The target was Zinc finger protein 207, from Arthropoda.

Target sequence: MGRKKKKASKPWCWYCNREFDDEKILVQHQKAKHFKCHICHKKLYTGPGLSIHCMQVHKETVDKVPNSLPNRSNIEIEIFGMDGIPTEDVREHERQKNGGKSDSDDDEPAAKKKLKYL

Starting minibinder: DLEELIEEFYEALGKKDFKKMKRLYRKIRRYFRKNLGKVSKREYISFMEVTAIFFEIYLKRRLS

All structures and effects described here were computed from predicted models of the interface, not measured.

## Variant 1: position 44

Honestly, changing binder Tyr44 to Leu looked like a large step backward in predicted binding. From helix 3, the tyrosine had rested against target Ile52, His53, Gln56 and Val57 and hydrogen-bonded to His53. Leucine reached only Gln56, suggesting that this site needed both the broad ring and its hydroxyl.

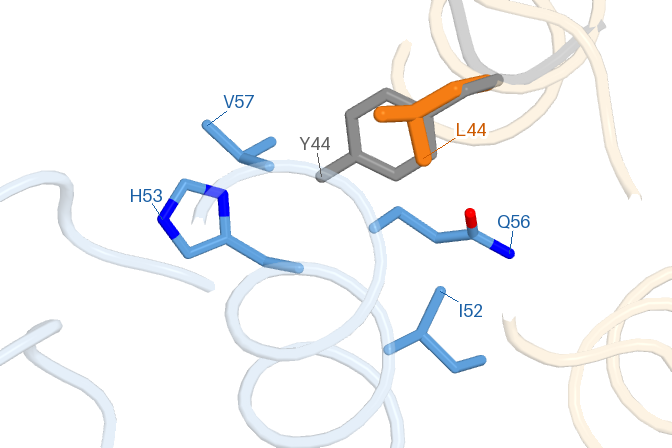
Tyr44 to Leu, with the old side chain gray, the new one orange, and target Ile52, His53, Gln56 and Val57 blue. Throughout, dashed lines are the polar contacts of just the one model drawn; the text goes by what most predictions agree on, which may be fewer bonds.

## Variant 2: position 29

With Arg29 to Asn, in helix 2, the modelled interaction lost much strength against the template, still the starting design. Arginine had lain along target Glu78 and formed a salt bridge with it. Asparagine only grazed target Pro48, Ile52 and Glu78, and was probably too short and polar to pack there.

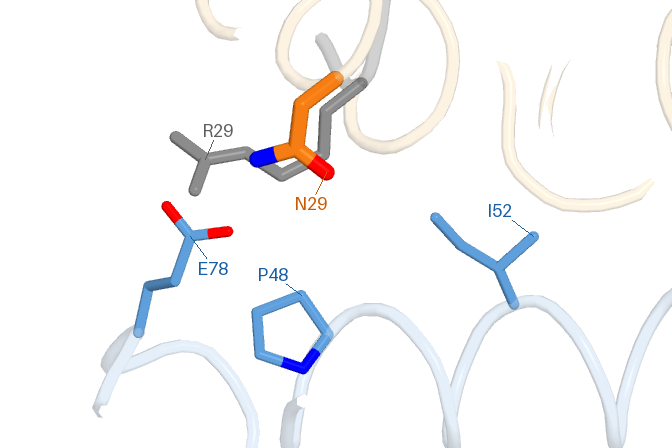
Arg29 to Asn, with target Pro48, Ile52 and Glu78.

## Variant 3: position 33

The predicted grip tightened with Arg33 to Leu, also in helix 2. Leucine gave up a hydrogen bond to target Ser51 and a salt bridge to target Glu76, but kept contact with Ile52 and added Pro48. Covering this nonpolar patch apparently mattered more than the polar bonds. This variant became the template.

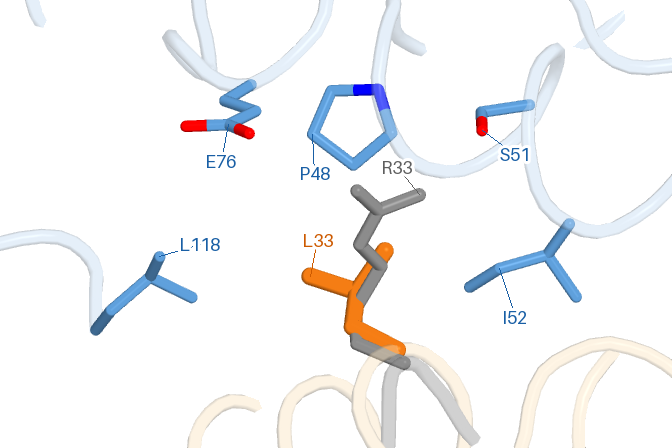
Arg33 to Leu, with target Pro48, Ser51, Ile52 and Glu76.

## Variant 4: positions 29, 36, 40 and 55

A binder carrying Arg29 to Tyr, Leu36 to Gln, Ser40 to Leu and Phe55 to Ile fell far below the template in predicted binding. It could not be placed reliably on the target, so its contacts were unknown. Previously, Leu36 had covered target Ile52 and Met55, and Phe55 had met target Tyr45, Thr46 and Phe80. Disturbing both patches may have been costly, but no substitution could be singled out.

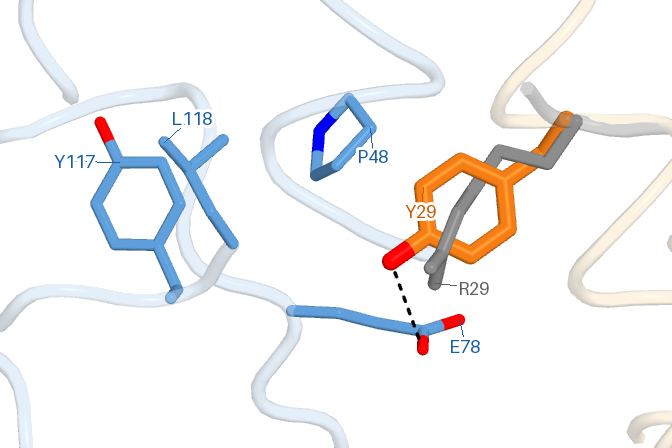
Arg29 to Tyr, with target Pro48 and Glu78.

## Variant 5: position 52

Ala52 to Pro, in helix 3, looked like a wash in the predictions. Either side chain sat against target Tyr45. Nearby, binder Phe47 picked up target Gly49, and binder Met48 picked up target Lys42 and Leu44, without evident benefit. Proline often strains a helix, yet seemed tolerated here. The template stayed unchanged.

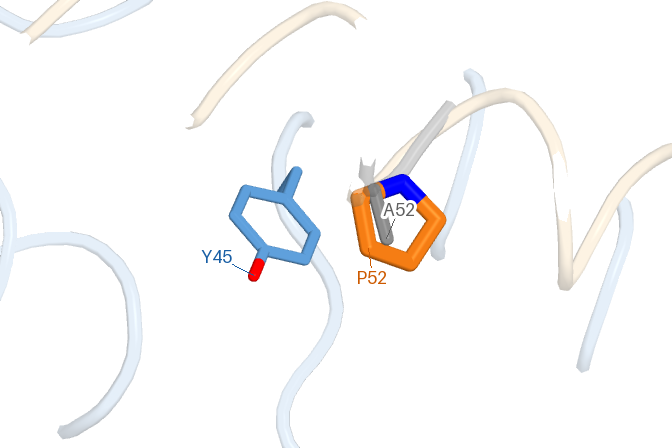
Ala52 to Pro, with target Tyr45.

## Variant 6: positions 3, 32, 52 and 62

Combining Glu3 to Met, Phe32 to Met, Ala52 to Pro and Arg62 to Lys strengthened the computed interaction. Position 3 stayed off the interface, while Met32 and Pro52 preserved contact with target Ile52 and Tyr45, respectively. Lys62 kept the salt bridge to target Glu23 and added another to target Asp83. Elsewhere, the binder's loop engaged target Gln56 through Gly37 and Val39, and Met48 met target Leu44.

Bridging both acids plausibly helped, but only the proline had been tested alone, to no clear effect. All four substitutions entered the template.

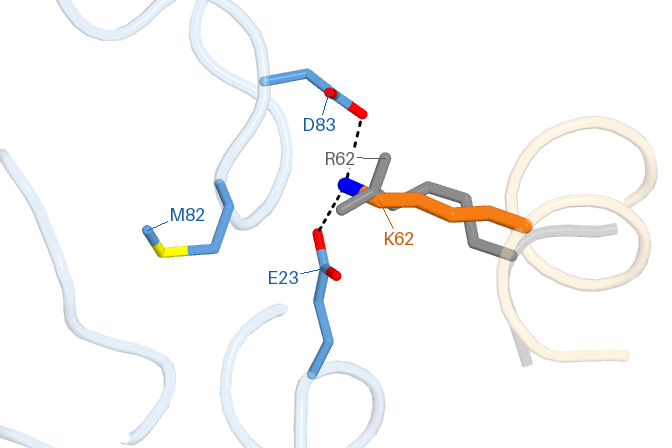
Arg62 to Lys, with target Glu23, Met82 and Asp83.

## Variant 7: positions 15, 29, 41 and 54

The predicted grip neither tightened nor loosened with Lys15 to Arg, Arg29 to Leu, Lys41 to Arg and Phe54 to Tyr, and none was kept. Of these positions, only 29 steadily touched the target. Leucine there retained target Pro48 but lost the salt bridge to Glu78. That bridge therefore seemed dispensable, and asparagine's earlier cost more likely reflected poor packing than lost charge alone.

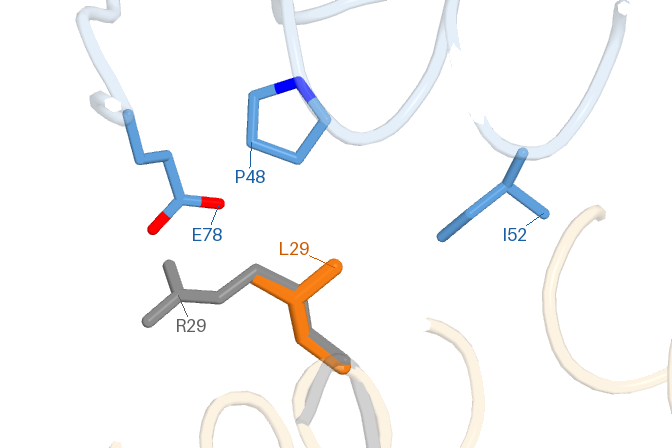
Arg29 to Leu, with target Pro48, Ile52 and Glu78.

## Variant 8: positions 36, 55, 59 and 62

Together, Leu36 to Met, Phe55 to Arg, Leu59 to Tyr and Lys62 to Tyr were predicted to bind far less well than the template. Met36 kept its predecessor's contacts and added target Ser51. Arg55 formed salt bridges with target Glu78 and Asp83 but left Tyr45 and Thr46. Neither new tyrosine held a contact, forfeiting Leu59's packing against target Val27 and Phe80 and Lys62's salt bridges. The new charge pairs apparently could not offset these losses along helix 3.

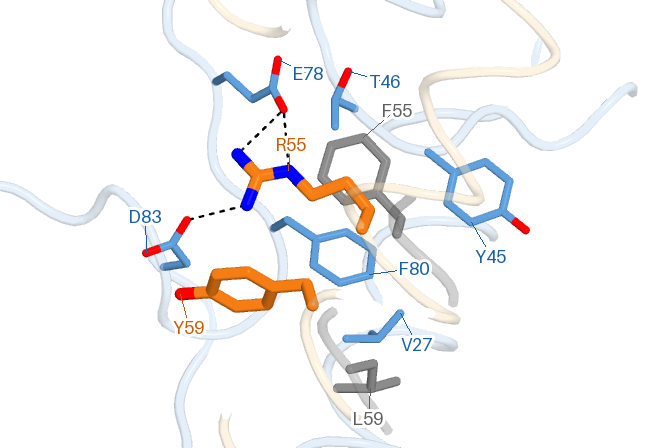
Phe55 to Arg and Leu59 to Tyr, with target Val27, Tyr45, Thr46, Glu78, Phe80 and Asp83.

## Variant 9: positions 25, 47, 55 and 62

Tyr25 to Gly, Phe47 to Leu, Phe55 to Leu and Lys62 to Met looked like a major setback for predicted binding. No dependable placement emerged. The substitutions removed rings that had faced target Glu78, Ile52 and Tyr45, along with the charge between target Glu23 and Asp83, so the cause could not be isolated.

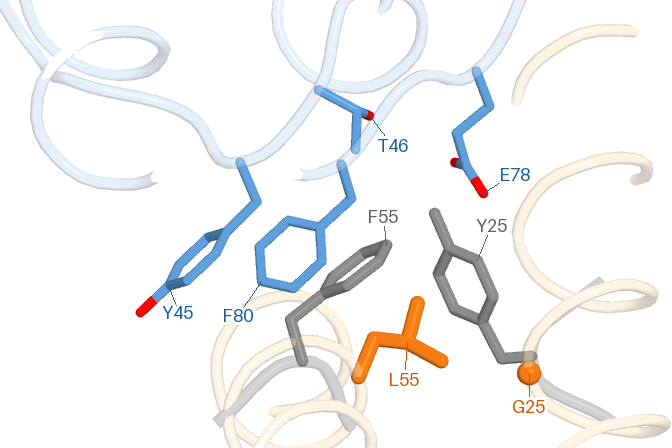
Phe55 to Leu and Tyr25 to Gly, laid onto the earlier design's pose, with target Tyr45, Thr46, Glu78 and Phe80.

## Variant 10: position 25

With Tyr25 to Glu, in helix 2, the modelled interaction kept about the template's strength. Tyrosine had touched and hydrogen-bonded to target Glu78, whereas glutamate put a like charge beside it. Binder Phe55 gained contact with that same residue, but the contacts did not really explain the tolerance. Tyr25 was retained.

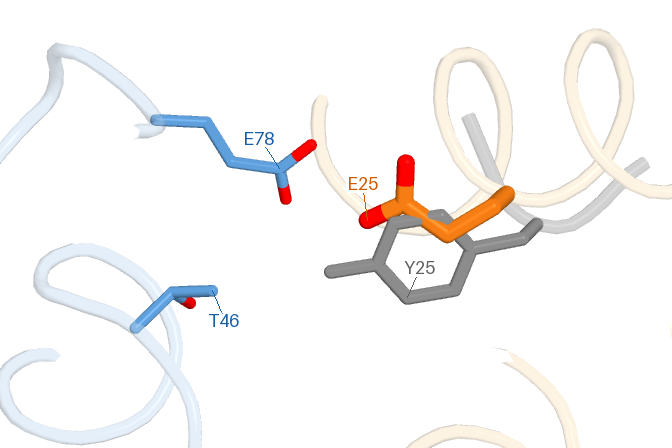
Tyr25 to Glu, with target Thr46 and Glu78.

## Variant 11: position 47

The computed grip loosened with Phe47 to Asp, in helix 3. The ring had pressed on target Ile52, which aspartate scarcely reached. Binder Arg29 also shifted toward Ile52, leaving target Pro48. A short, charged side chain was probably a poor cover for this hydrophobic surface.

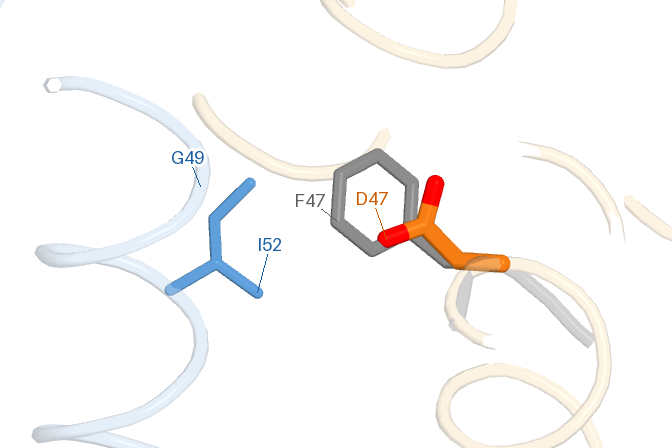
Phe47 to Asp, with target Gly49 and Ile52.

## Variant 12: position 29

The binder carrying Arg29 to Lys roughly matched the template in predicted binding and was not adopted. Lysine preserved the packing and salt bridge with target Glu78 but let go of target Pro48. With the leucine variant, this suggested that good contact with either residue could suffice.

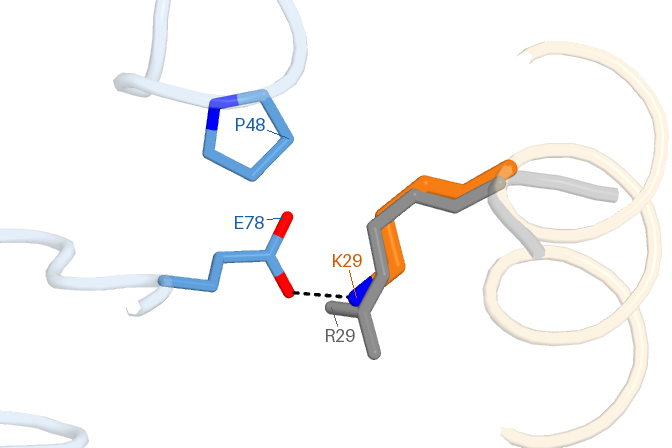
Arg29 to Lys, with target Pro48 and Glu78.

## Variant 13: position 59

Leu59 to Arg, in helix 3, looked like a big step backward in modelled affinity. Leucine had nestled against target Val27 and Phe80, while arginine kept only Phe80. Binder Glu56 also lost its packing on target Tyr45. The site probably called for a compact hydrophobic group and accommodated a long, charged one poorly.

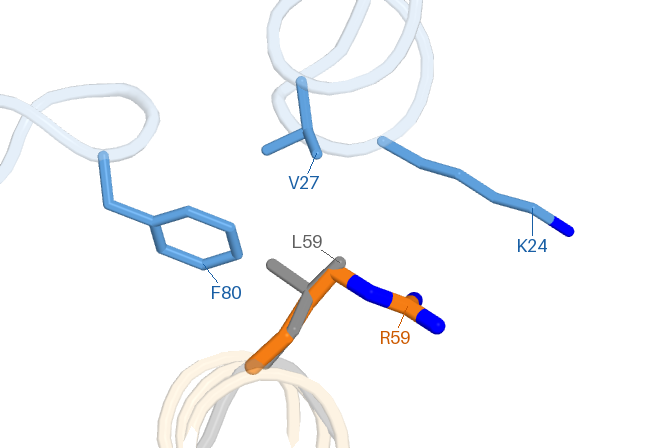
Leu59 to Arg, with target Lys24, Val27 and Phe80.

## Variant 14: positions 33, 38, 56 and 63

The predicted interaction weakened with Leu33 to Ile, Lys38 to Ala, Glu56 to Ala and Leu63 to Glu. Ile33 still covered target Pro48 and Ile52, Ala38 lost only a glancing contact, and Glu63 gained a salt bridge to target Lys24. Ala56, however, lost glutamate's hydrogen bond and packing with target Tyr45, a plausible cause that this combination could not establish.

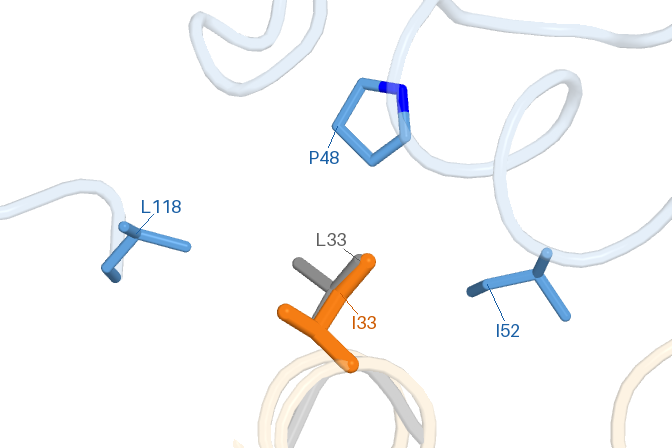
Leu33 to Ile, with target Pro48 and Ile52.

## Variant 15: positions 25, 36, 37 and 55

Tyr25 to Leu, Leu36 to Val, Gly37 to Pro and Phe55 to Met loosened the modelled grip. Leu25 left target Glu78, Val36 traded target Ile52 for Gln56, and Met55 lost target Thr46. Pro37 kept the backbone hydrogen bond to target Gln56 and added packing. Elsewhere, binder Glu56 and Tyr58 lost hydrogen bonds to target Tyr45 and Asp83. The cost may have been spread across these changes.

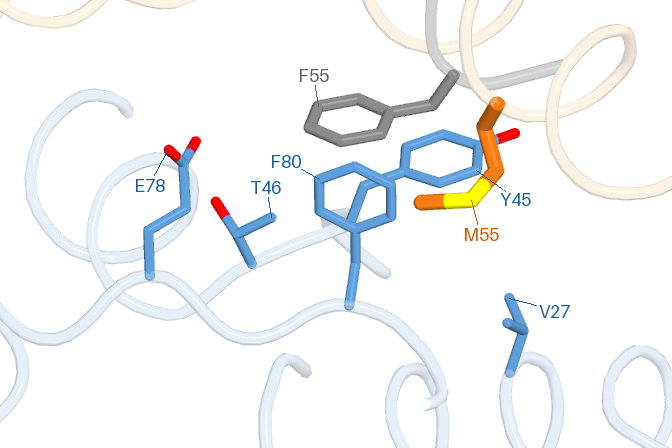
Phe55 to Met, with target Tyr45, Thr46 and Phe80.

## Variant 16: position 56

Carrying Glu56 to Leu alone, in helix 3, the binder underperformed the template in predicted binding. Leucine merely brushed target Tyr45 and could not hydrogen-bond to it. This agreed with the alanine variant and suggested that the position needed a polar partner for the tyrosine.

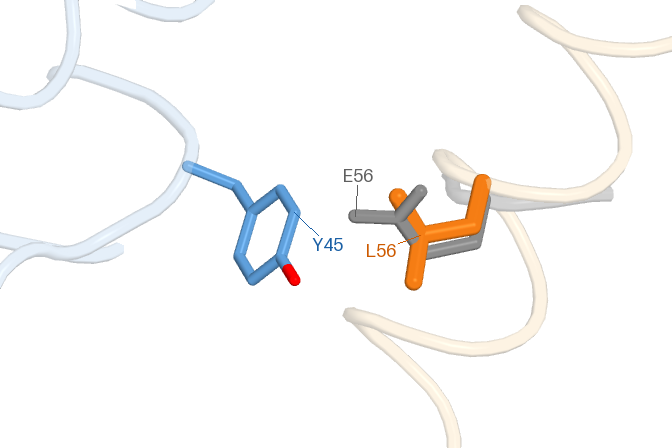
Glu56 to Leu, with target Tyr45.

## Variant 17: position 36

Leu36 to Phe, in the loop between helices 2 and 3, made little difference to predicted binding and was not kept. The ring still covered target Ile52 and Met55 and also reached Ser51, while binder Arg29 lost target Pro48. There seemed to be room for extra bulk, but no reward.

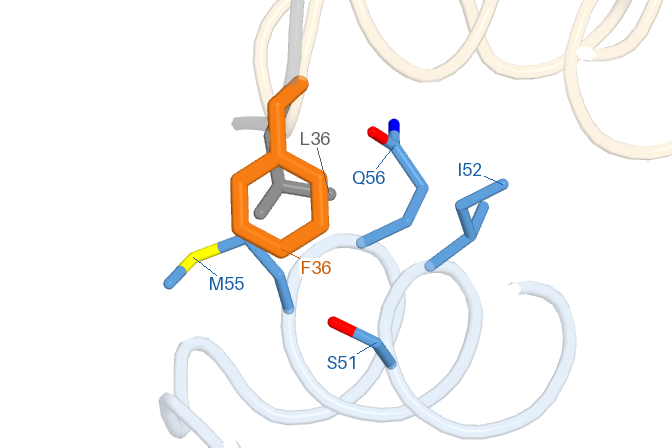
Leu36 to Phe, with target Ser51, Ile52, Met55 and Gln56.

## What the predictions favor

The best design was variant 6, carrying Glu3 to Met, Phe32 to Met, Arg33 to Leu, Ala52 to Pro and Arg62 to Lys. It was predicted to bind better than the starting design, with a confidently modelled interface.

Final sequence: DLMELIEEFYEALGKKDFKKMKRLYRKIRRYMLKNLGKVSKREYISFMEVTPIFFEIYLKRKLS

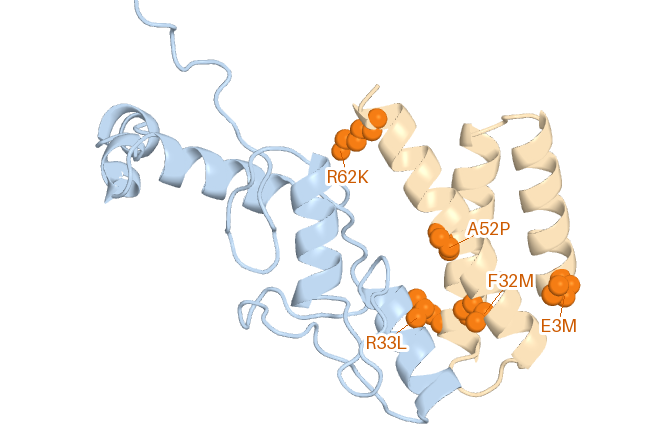
The whole final complex, with the target pale blue, the binder pale orange and side chains that differ from the start as orange spheres.

The predictions favored hydrophobic cover around target Pro48 and Ile52, supplied by binder positions 32, 33, 36 and 47, with Tyr44 also hydrogen-bonding to target His53. Farther along helix 3, they favored Glu56 against target Tyr45 and Leu59 against target Val27 and Phe80. Phe55 and the positive charge at 62 also seemed worth keeping, though neither was tested alone.

Positions 25 and 29 were more forgiving, provided 29 still packed against the target. The changes to avoid were leucine at 44, asparagine at 29, a charge at 47 or 59, and a nonpolar side chain at 56.